# Fitting a nanobody to a helical patch on a DUF721 protein

How does a binder cover hydrophobic side chains without stranding the charged groups beside them? That is the problem at this site on a DUF721 domain-containing protein from unclassified Alphaproteobacteria. Leucine and isoleucine lie among acids, amides and lysines, and any polar group that gives up water needs a new partner.

Target sequence: MKNFKKINELFSNITKQIYKRHDNNFLIILDNWKLIVGNHLSNKSFPKKLNKDNTLIVMVDNEYLLDFQYQTENFKKKINALLESNTICKIKY

Starting nanobody (VHH): QVQLVESGGGVVQPGRSLRLSCAASGSTGITLRMGWYRQAPGKQRELVASILRNGRIINYADSVKGRFTISRDNSKNTMYLQMNSLKPEDTAVYYCYALVAYEDDGGSYDFDLYWGQGTQVTVSS

Predicted starting complex, target first:
Amino acid sequence: MKNFKKINELFSNITKQIYKRHDNNFLIILDNWKLIVGNHLSNKSFPKKLNKDNTLIVMVDNEYLLDFQYQTENFKKKINALLESNTICKIKY
Amino acid sequence: QVQLVESGGGVVQPGRSLRLSCAASGSTGITLRMGWYRQAPGKQRELVASILRNGRIINYADSVKGRFTISRDNSKNTMYLQMNSLKPEDTAVYYCYALVAYEDDGGSYDFDLYWGQGTQVTVSS
């Protein structure tokens, strides 16, 4: 590289591409959260993080925790149908 | 119910191009994802490409990367597959599919998968 600034820009772009693949799945989940969990539960929760091991961390108002836990397999099926993969293996509340 | 109608198939020489279209019509569902599968005689269905409602591309088969481009026009509820540099190995029936979300009475959504009838693409010298 001819200068330090160009080298840093190249590494930043490579790093963004790697994070973009993983972050793309999280953004797809976030953008469609209401459709995944339904209108009522979407107001009582949000997806916080998708871990590198494909565990989705979801924040839920304690009052609705059992409702979410009961439907966990249904939410996983919807997310994986949306992602067209078996990417999500676990949801933690 | 969503109805999917494919068009644009045909017979072409190797190296030529075709553009497939898939128009989605029907009731009030949200079309979350659309895509193309293909099936050659005696082979299993192969995922070719898929695209989300917001235009994000999820998949391309390795065999079509760089030659095929999927795109979507939400104003027309239509998805396209531009197939360039066609090879005899691309000969197949191409099926459009769509993942559609329907709101139920309780404010949850049911996801259903719909398929088109298929359109034949034949690439022969």
């Amino acid at each position: 590289m001819k200068n330090f600034k160009k080298i840093n820009e190249l590494f930043s772009n490579i790093t963004k591409q790697i994070y973009k693949r993983h972050d793309n799945n999280f953004l797809i989940i976030l953008d469609n959260w209401k459709l995944i969990v339904g209108n009522h539960l979407s107001n009582k929760s949000f997806p916080k993080k998708l871990n590198k091991d494909n565990t989705l961390i979801v924040m839920v108002d304690n009052e609705y925790l059992l409702d979410f836990q009961y439907q966990t397999e249904n939410f996983k099926k919807k997310i994986n149908a949306l992602l067209e993969s078996n990417t999500i293996c676990k949801i933690k509340y | 119910q969503v109805q999917l109608v494919e068009s644009g198939g045909g017979v072409v020489q190797p190296g030529r191009s075709l553009r497939l279209s898939c128009a989605a019509s029907g009731s009030t569902g949200i079309t979350l994802r659309m895509g193309w599968y293909r099936q050659a005689p005696g082979k299993q269905r192969e995922l070719v490409a898929s695209i989300l409602r917001n235009g994000r591309i999820i998949n391309y088969a390795d065999s079509v990367k760089g030659r095929f481009t999927i795109s979507r026009d939400n104003s027309k509820n239509t998805m396209y597959l531009q197939m360039n540099s066609l090879k005899p190995e691309d000969t197949a029936v191409y099926y459009c599919y769509a993942l559609v979300a329907y709101e139920d009475d309780g404010g949850s959504y049911d996801f259903d998968l719909y398929w088109g009838q298929g359109t034949q693409v034949t690439v022969s010298s």

Nothing here has been measured: both the structures and the outcomes come from computational prediction. Residues are numbered sequentially along each chain, with no antibody numbering scheme.

At the start, the binder's CDR1 and CDR3 loops meet over target Leu35, CDR2 covers target Ile28, and several polar side chains surround target Glu84. Each mutant is made from the best design so far, called the parent, and compared with it.

## L52I and Y109H

What follows from pairing L52I in CDR2 with Y109H in CDR3? The mutant is a poorer predicted binder. Ile52 still rests on target Ile28, but the smaller His109 loses the tyrosine's packing on target Leu35 and its hydrogen bond to Asn39. The binder shifts, gaining CDR2 contacts with target Leu27 and Asp31 while its Glu103 and Gly107 release Asn39. That trade appears unfavorable.

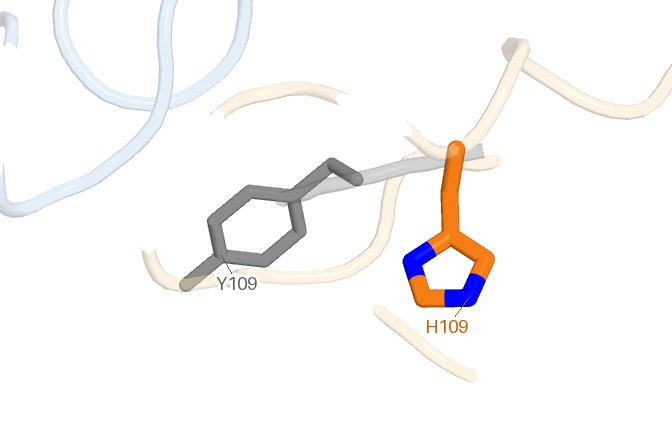
Y109H, with the old binder laid onto the new pose, has the old side chain in gray and the new in orange; target residues, blue elsewhere, are too distant to draw. The close-ups each come from a single predicted structure, whose polar contacts are dashed; the text follows the consensus of the predictions, so the two can differ.

## I58L

Does moving a methyl branch with I58L matter? By the score, this mutant is level with the parent, which stays. In CDR2, Ile58 only grazes target Leu82, Leu83 and Glu84, whereas Leu58 settles against Leu83, evidently for little gain.

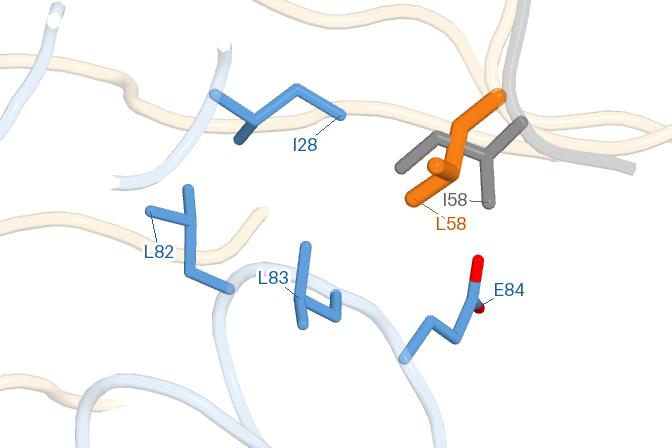
I58L is shown beside target Ile28, Leu82, Leu83 and Glu84.

## R53Y, R56I, S108P and F111W

How do R53Y and R56I in CDR2 combine with S108P and F111W in CDR3? They make a far poorer predicted binder, with no reliable placement on the target. Isoleucine cannot reproduce Arg56's hydrogen bond to target Asn24, proline restricts the loop backbone, and tryptophan enlarges the ring on target Leu35 and Lys78. No single edit can be blamed.

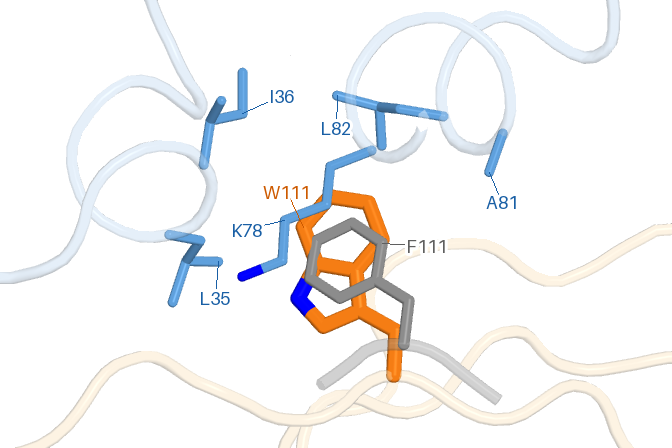
F111W appears with target Leu35, Ile36, Lys78, Ala81 and Leu82.

## I58L and S108N

What if I58L comes with S108N? This mutant is superior by the score and becomes the parent. Leu58 again meets target Leu83, while Asn108, like the serine before it, only skims target Val37 and Gly38. Since I58L alone is neutral, S108N seems to contribute, alone or in combination, though its contacts do not show how.

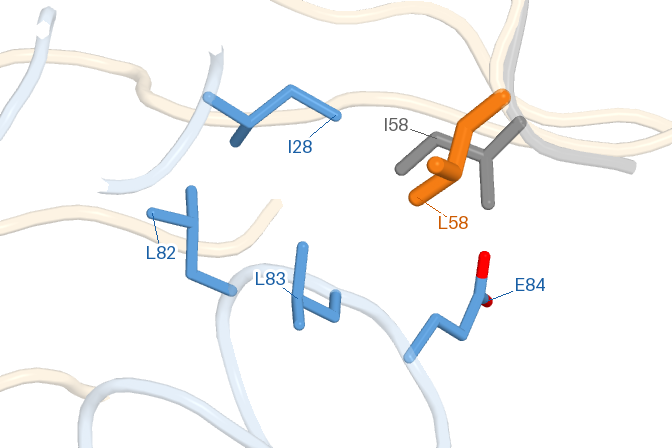
I58L is drawn among target Ile28, Leu82, Leu83 and Glu84.

## Y97F and G107H

Where do the CDR3 edits Y97F and G107H lead? The mutant is far inferior by the score. His107 keeps the backbone hydrogen bond to target Asn39, but Phe97 lacks the hydroxyl that bonded to target Glu84. Binder Asn59 also releases Glu84, and binder Glu103 releases Asn39. Disturbing both polar clusters plausibly explains the drop.

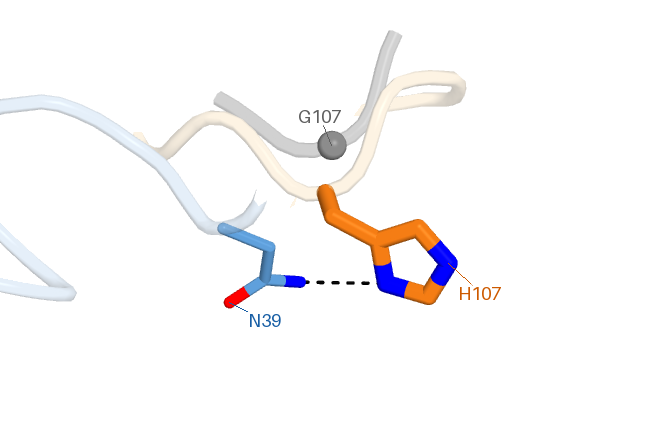
G107H is shown next to target Asn39.

## D105A and F111W

How does CDR3 take D105A with F111W? The result is a poorer predicted binder. Position 105 has no lasting target contact either way. Trp111 keeps the phenylalanine's contacts with target Leu35 and Lys78, adds Ile36 and Leu82, and hydrogen-bonds to the Leu35 backbone. Binder Leu32 gains packing on Leu35, but binder Tyr97 loses its packing on target Glu84.

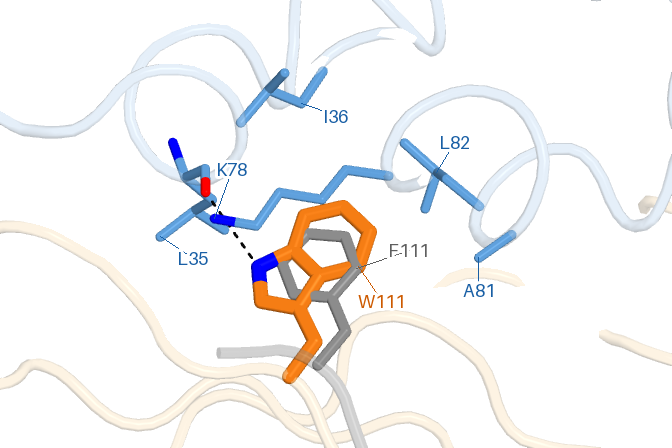
F111W sits among target Leu35, Ile36, Lys78, Ala81 and Leu82.

## L32M, L58I, N59R and Y109L

What happens when L32M, L58I, N59R and Y109L alter all three loops? The mutant is far inferior by the score, and its position on the target is uncertain. Each edit replaces a contact residue: Leu32 on target Leu82, Leu58 on Leu83, Asn59 on Glu84 and Tyr109 on Leu35. Their effects cannot be separated.

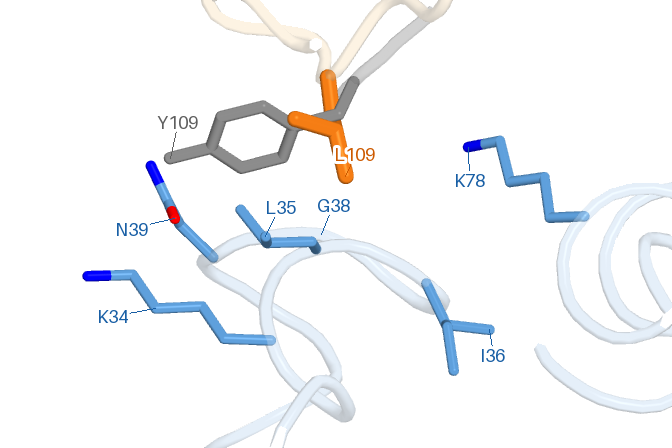
Y109L, with the mutant laid onto the parent's pose, is shown near target Lys34, Leu35, Asn39 and Lys78.

## F111W

What does F111W do alone? It gives a poorer predicted binder. The indole donates a hydrogen bond to the target Leu35 backbone and extends the packing to Ile36, Ala81 and Leu82, while binder Tyr97 again loses its packing on target Glu84. In this parent, a richer local fit may come at a cost elsewhere.

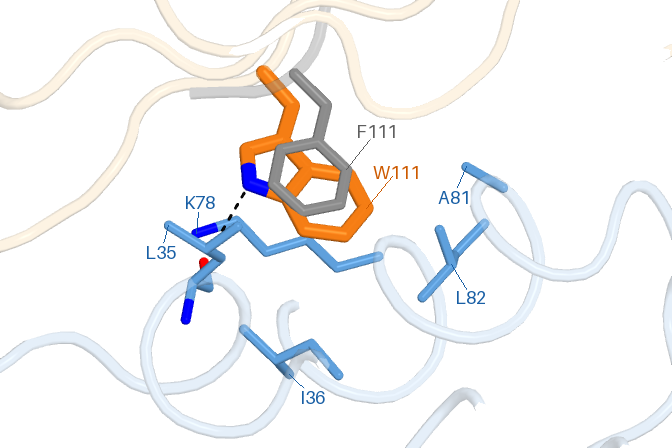
F111W is drawn with target Leu35, Ile36, Lys78, Ala81 and Leu82.

## L58I and F111I

How does a pair of isoleucines, L58I and F111I, fare? This is a far poorer predicted binder, without a dependable pose. Ile58 is tolerated in the starting design, so suspicion falls on Ile111, which may not replace a flat ring between target Leu35 and Lys78. That edit is not tested alone, however.

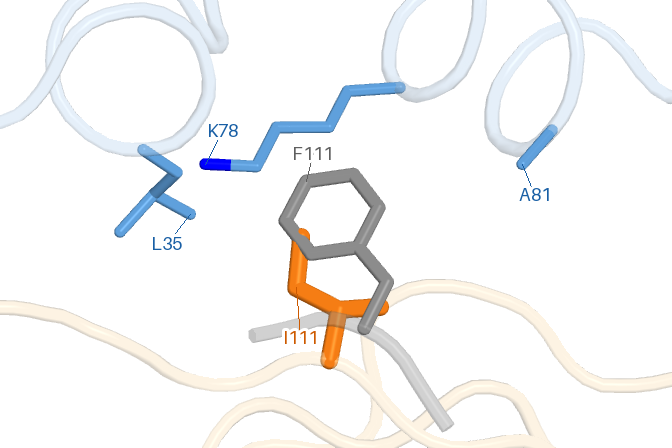
F111I, with the mutant laid onto the parent's pose, appears beside target Leu35, Lys78 and Ala81.

## S50H

What comes of S50H, an exchange of polar residues in CDR2? The mutant is far inferior by the score, and no convincing complex emerges. Ser50 offers a small hydroxyl to target Glu84. Histidine can also donate hydrogen bonds, but its ring is probably too bulky for this crowded spot.

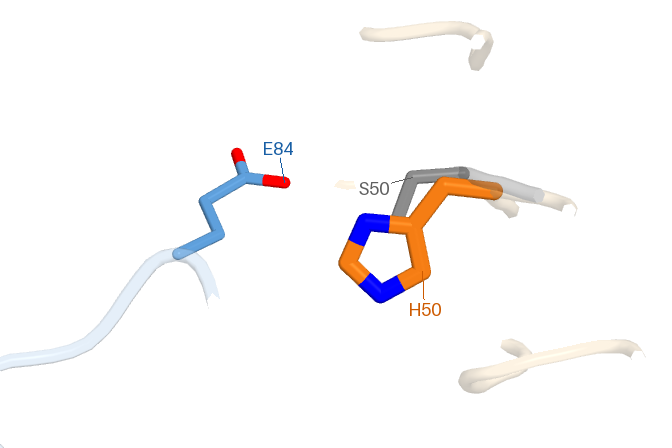
S50H is shown with target Glu84.

## F111Y

What does adding a hydroxyl with F111Y achieve? The mutant is inferior by the score. Tyr111 hydrogen-bonds to the target Leu35 backbone and lies against Lys78 and Ala81, but gives up hydrophobic contact with Leu35. Binder Tyr97 also loses packing on target Glu84. The new bond apparently does not repay these losses.

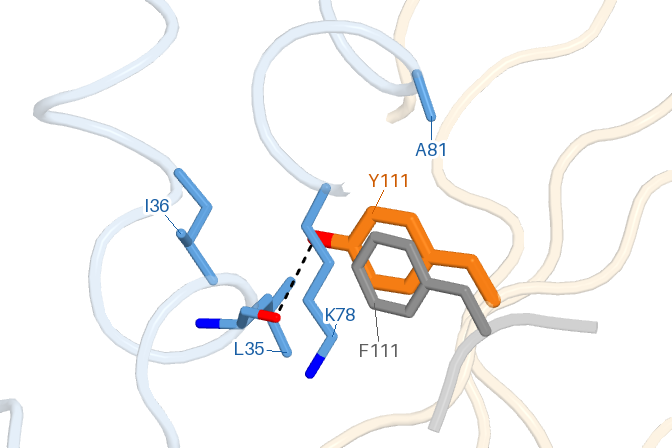
F111Y appears with target Leu35, Ile36, Lys78 and Ala81.

## I30V, I57V, D104N and F111W

What if I30V, I57V and D104N accompany F111W? The mutant is a better predicted binder, and all four edits are carried forward. In CDR1, Val30 keeps the isoleucine's contact with target Leu35, while positions 57 and 104 stay off the target. Trp111 makes the same contacts as it does alone, and Tyr97 loses the same packing.

Elsewhere, binder Arg53 gains a hydrogen bond to the target Asp31 backbone, Leu32 meets target Leu35, and Tyr109 reaches target Lys34. The companion edits may help the loops settle around the tryptophan, but none is isolated.

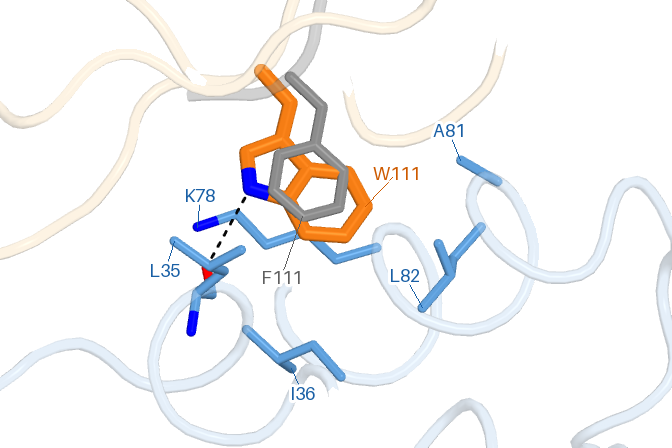
F111W is shown against target Leu35, Ile36, Lys78, Ala81 and Leu82.

## L32Y and R53Q

How does this parent respond to L32Y and R53Q? The mutant is a far poorer predicted binder and cannot be placed reliably. Tyrosine may crowd the spot where Leu32 touches target Leu35, and glutamine may be too short to keep Arg53's bonds to target Asp31 and Asn32.

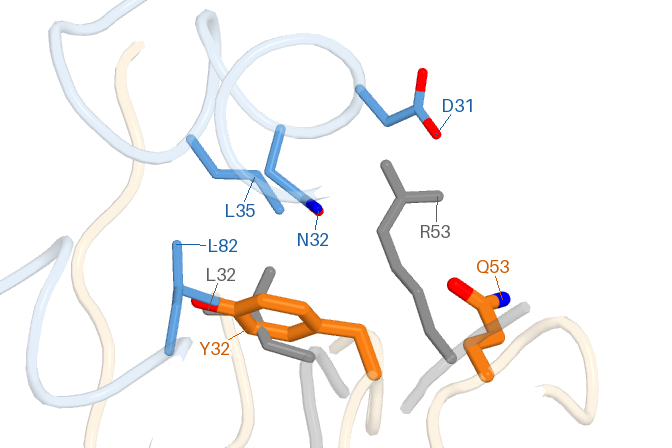
L32Y and R53Q are drawn with target Asp31, Asn32, Leu35 and Leu82.

## R53Q, Y97T, N108V and W111E

What about R53Q with Y97T, N108V and W111E? By the score this mutant is far inferior, with no trustworthy pose. Glu111 puts a charge where tryptophan covered target Leu35, Ile36 and Leu82, and Thr97 probably cannot reach target Glu84 as tyrosine did. Either could contribute, as could the other edits.

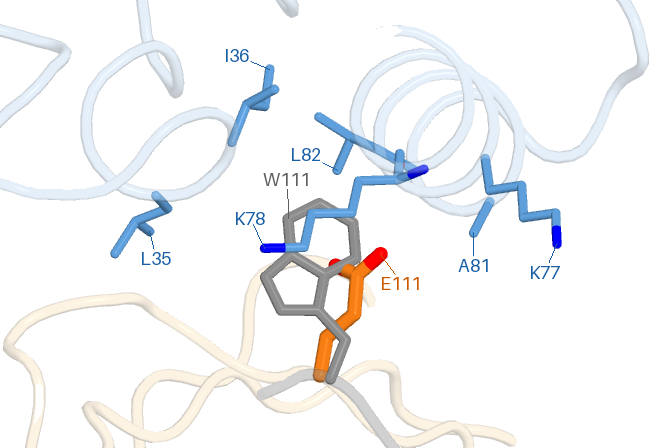
W111E appears among target Leu35, Ile36, Lys77, Lys78, Ala81 and Leu82.

## L113D

Does placing an acid in CDR3 with L113D change anything? It yields a better predicted binder, which becomes the parent. Neither residue at 113 holds a target contact, so the effect is presumably indirect. The binder's framework Tyr37 replaces Tyr97 as a hydrogen-bond partner of target Glu84, binder Leu58 gains packing on Glu84, and Trp111 leaves target Ala81.

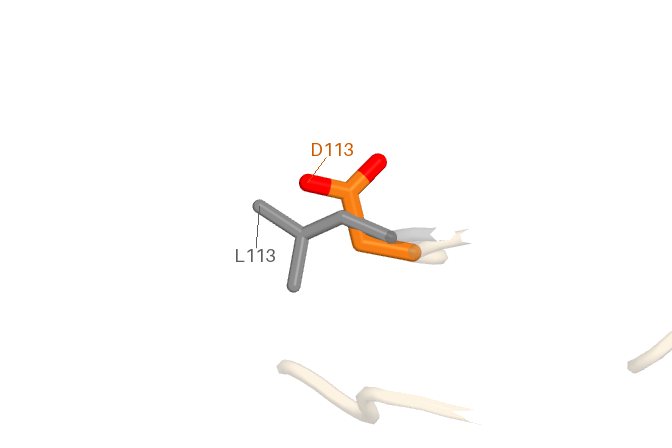
L113D is shown with no target residue near enough to draw.

## Y102F and D105A

What is the effect of removing polar groups with Y102F and D105A? The mutant is a comparable predicted binder, and the parent stays. These CDR3 positions have no persistent contact with the target before or after, which fits that indifference.

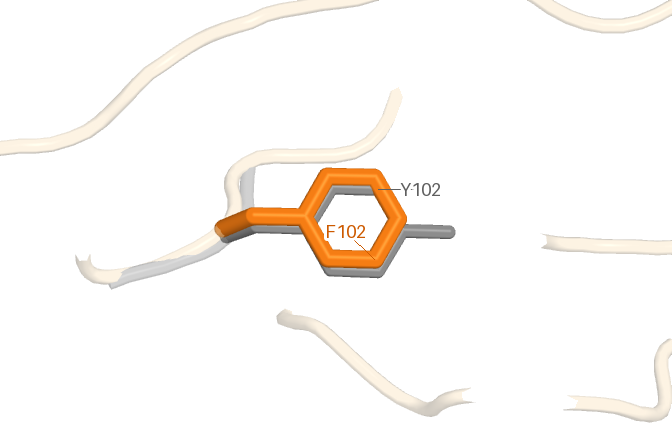
Y102F appears without any target residue in range.

## R33K, L58I, N108Y and Y109H

How do R33K, L58I, N108Y and Y109H work together? The mutant is far inferior by the score and lacks a credible pose. In CDR1, Arg33 forms a salt bridge with target Glu84 while bonding to the backbones of Ala81 and Leu82, an arrangement lysine is unlikely to match. The contacts of binder Leu58 and Tyr109 are also at stake, so the cause remains open.

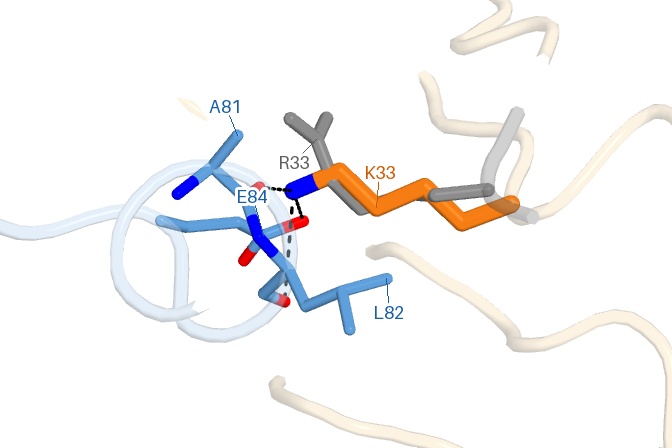
R33K is shown beside target Ala81, Leu82 and Glu84.

## T31I

Does a more hydrophobic CDR1, through T31I, make a difference? The mutant is about equal by the score and is not kept. Although its neighbors touch the target, neither threonine nor isoleucine at 31 does so steadily.

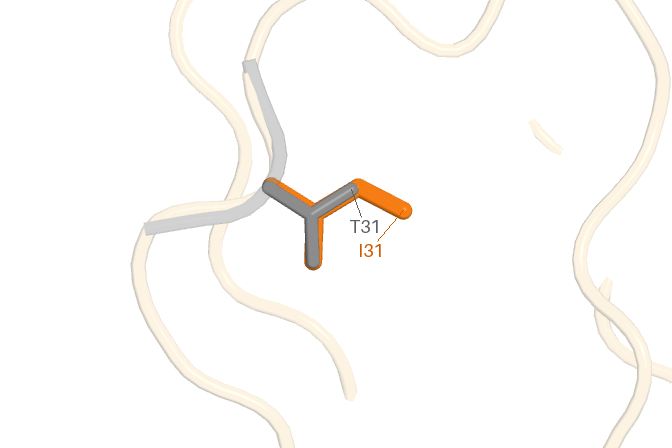
T31I is drawn with no target residue close by.

## The resulting design

The best design is the L113D mutant, a far better predicted binder than the start, with a confidently modelled interface. It carries I30V, I57V, I58L, D104N, S108N, F111W and L113D.

Final sequence: QVQLVESGGGVVQPGRSLRLSCAASGSTGVTLRMGWYRQAPGKQRELVASILRNGRVLNYADSVKGRFTISRDNSKNTMYLQMNSLKPEDTAVYYCYALVAYENDGGNYDWDDYWGQGTQVTVSS

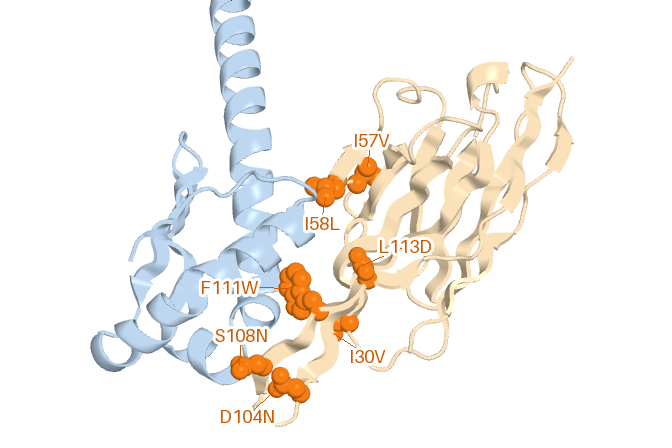
The whole complex shows the target in pale blue, the binder in pale orange, and side chains changed from the start as orange spheres.

## What this target wants

The predictions favor surrounding target Glu84 with hydrogen-bond donors: binder Arg33, a small Ser50, Asn59 and a tyrosine hydroxyl from position 37 or 97. Around target Leu35 they favor aliphatic side chains at binder positions 30 and 32, tyrosine at 109 and an aromatic ring at 111. Phenylalanine is preferred there when nothing else changes, and tryptophan comes out ahead only with companion edits.

Binder Leu52, Leu58 and Leu99 cover target Ile28, Leu83 and Ala81, respectively. At the polar edges, binder Arg53 holds target Asp31 and Asn32, while binder Glu103, Tyr109 and the Gly107 backbone hold target Asn39.

The predictions disfavor histidine at 50 and tyrosine at 111. Combined edits also caution against a nonaromatic residue at 111 and against replacing Leu32, Arg33, Arg53, Tyr97 or Tyr109. Added contacts do not guarantee a better predicted binder, and a position off the interface, such as 113, can still matter.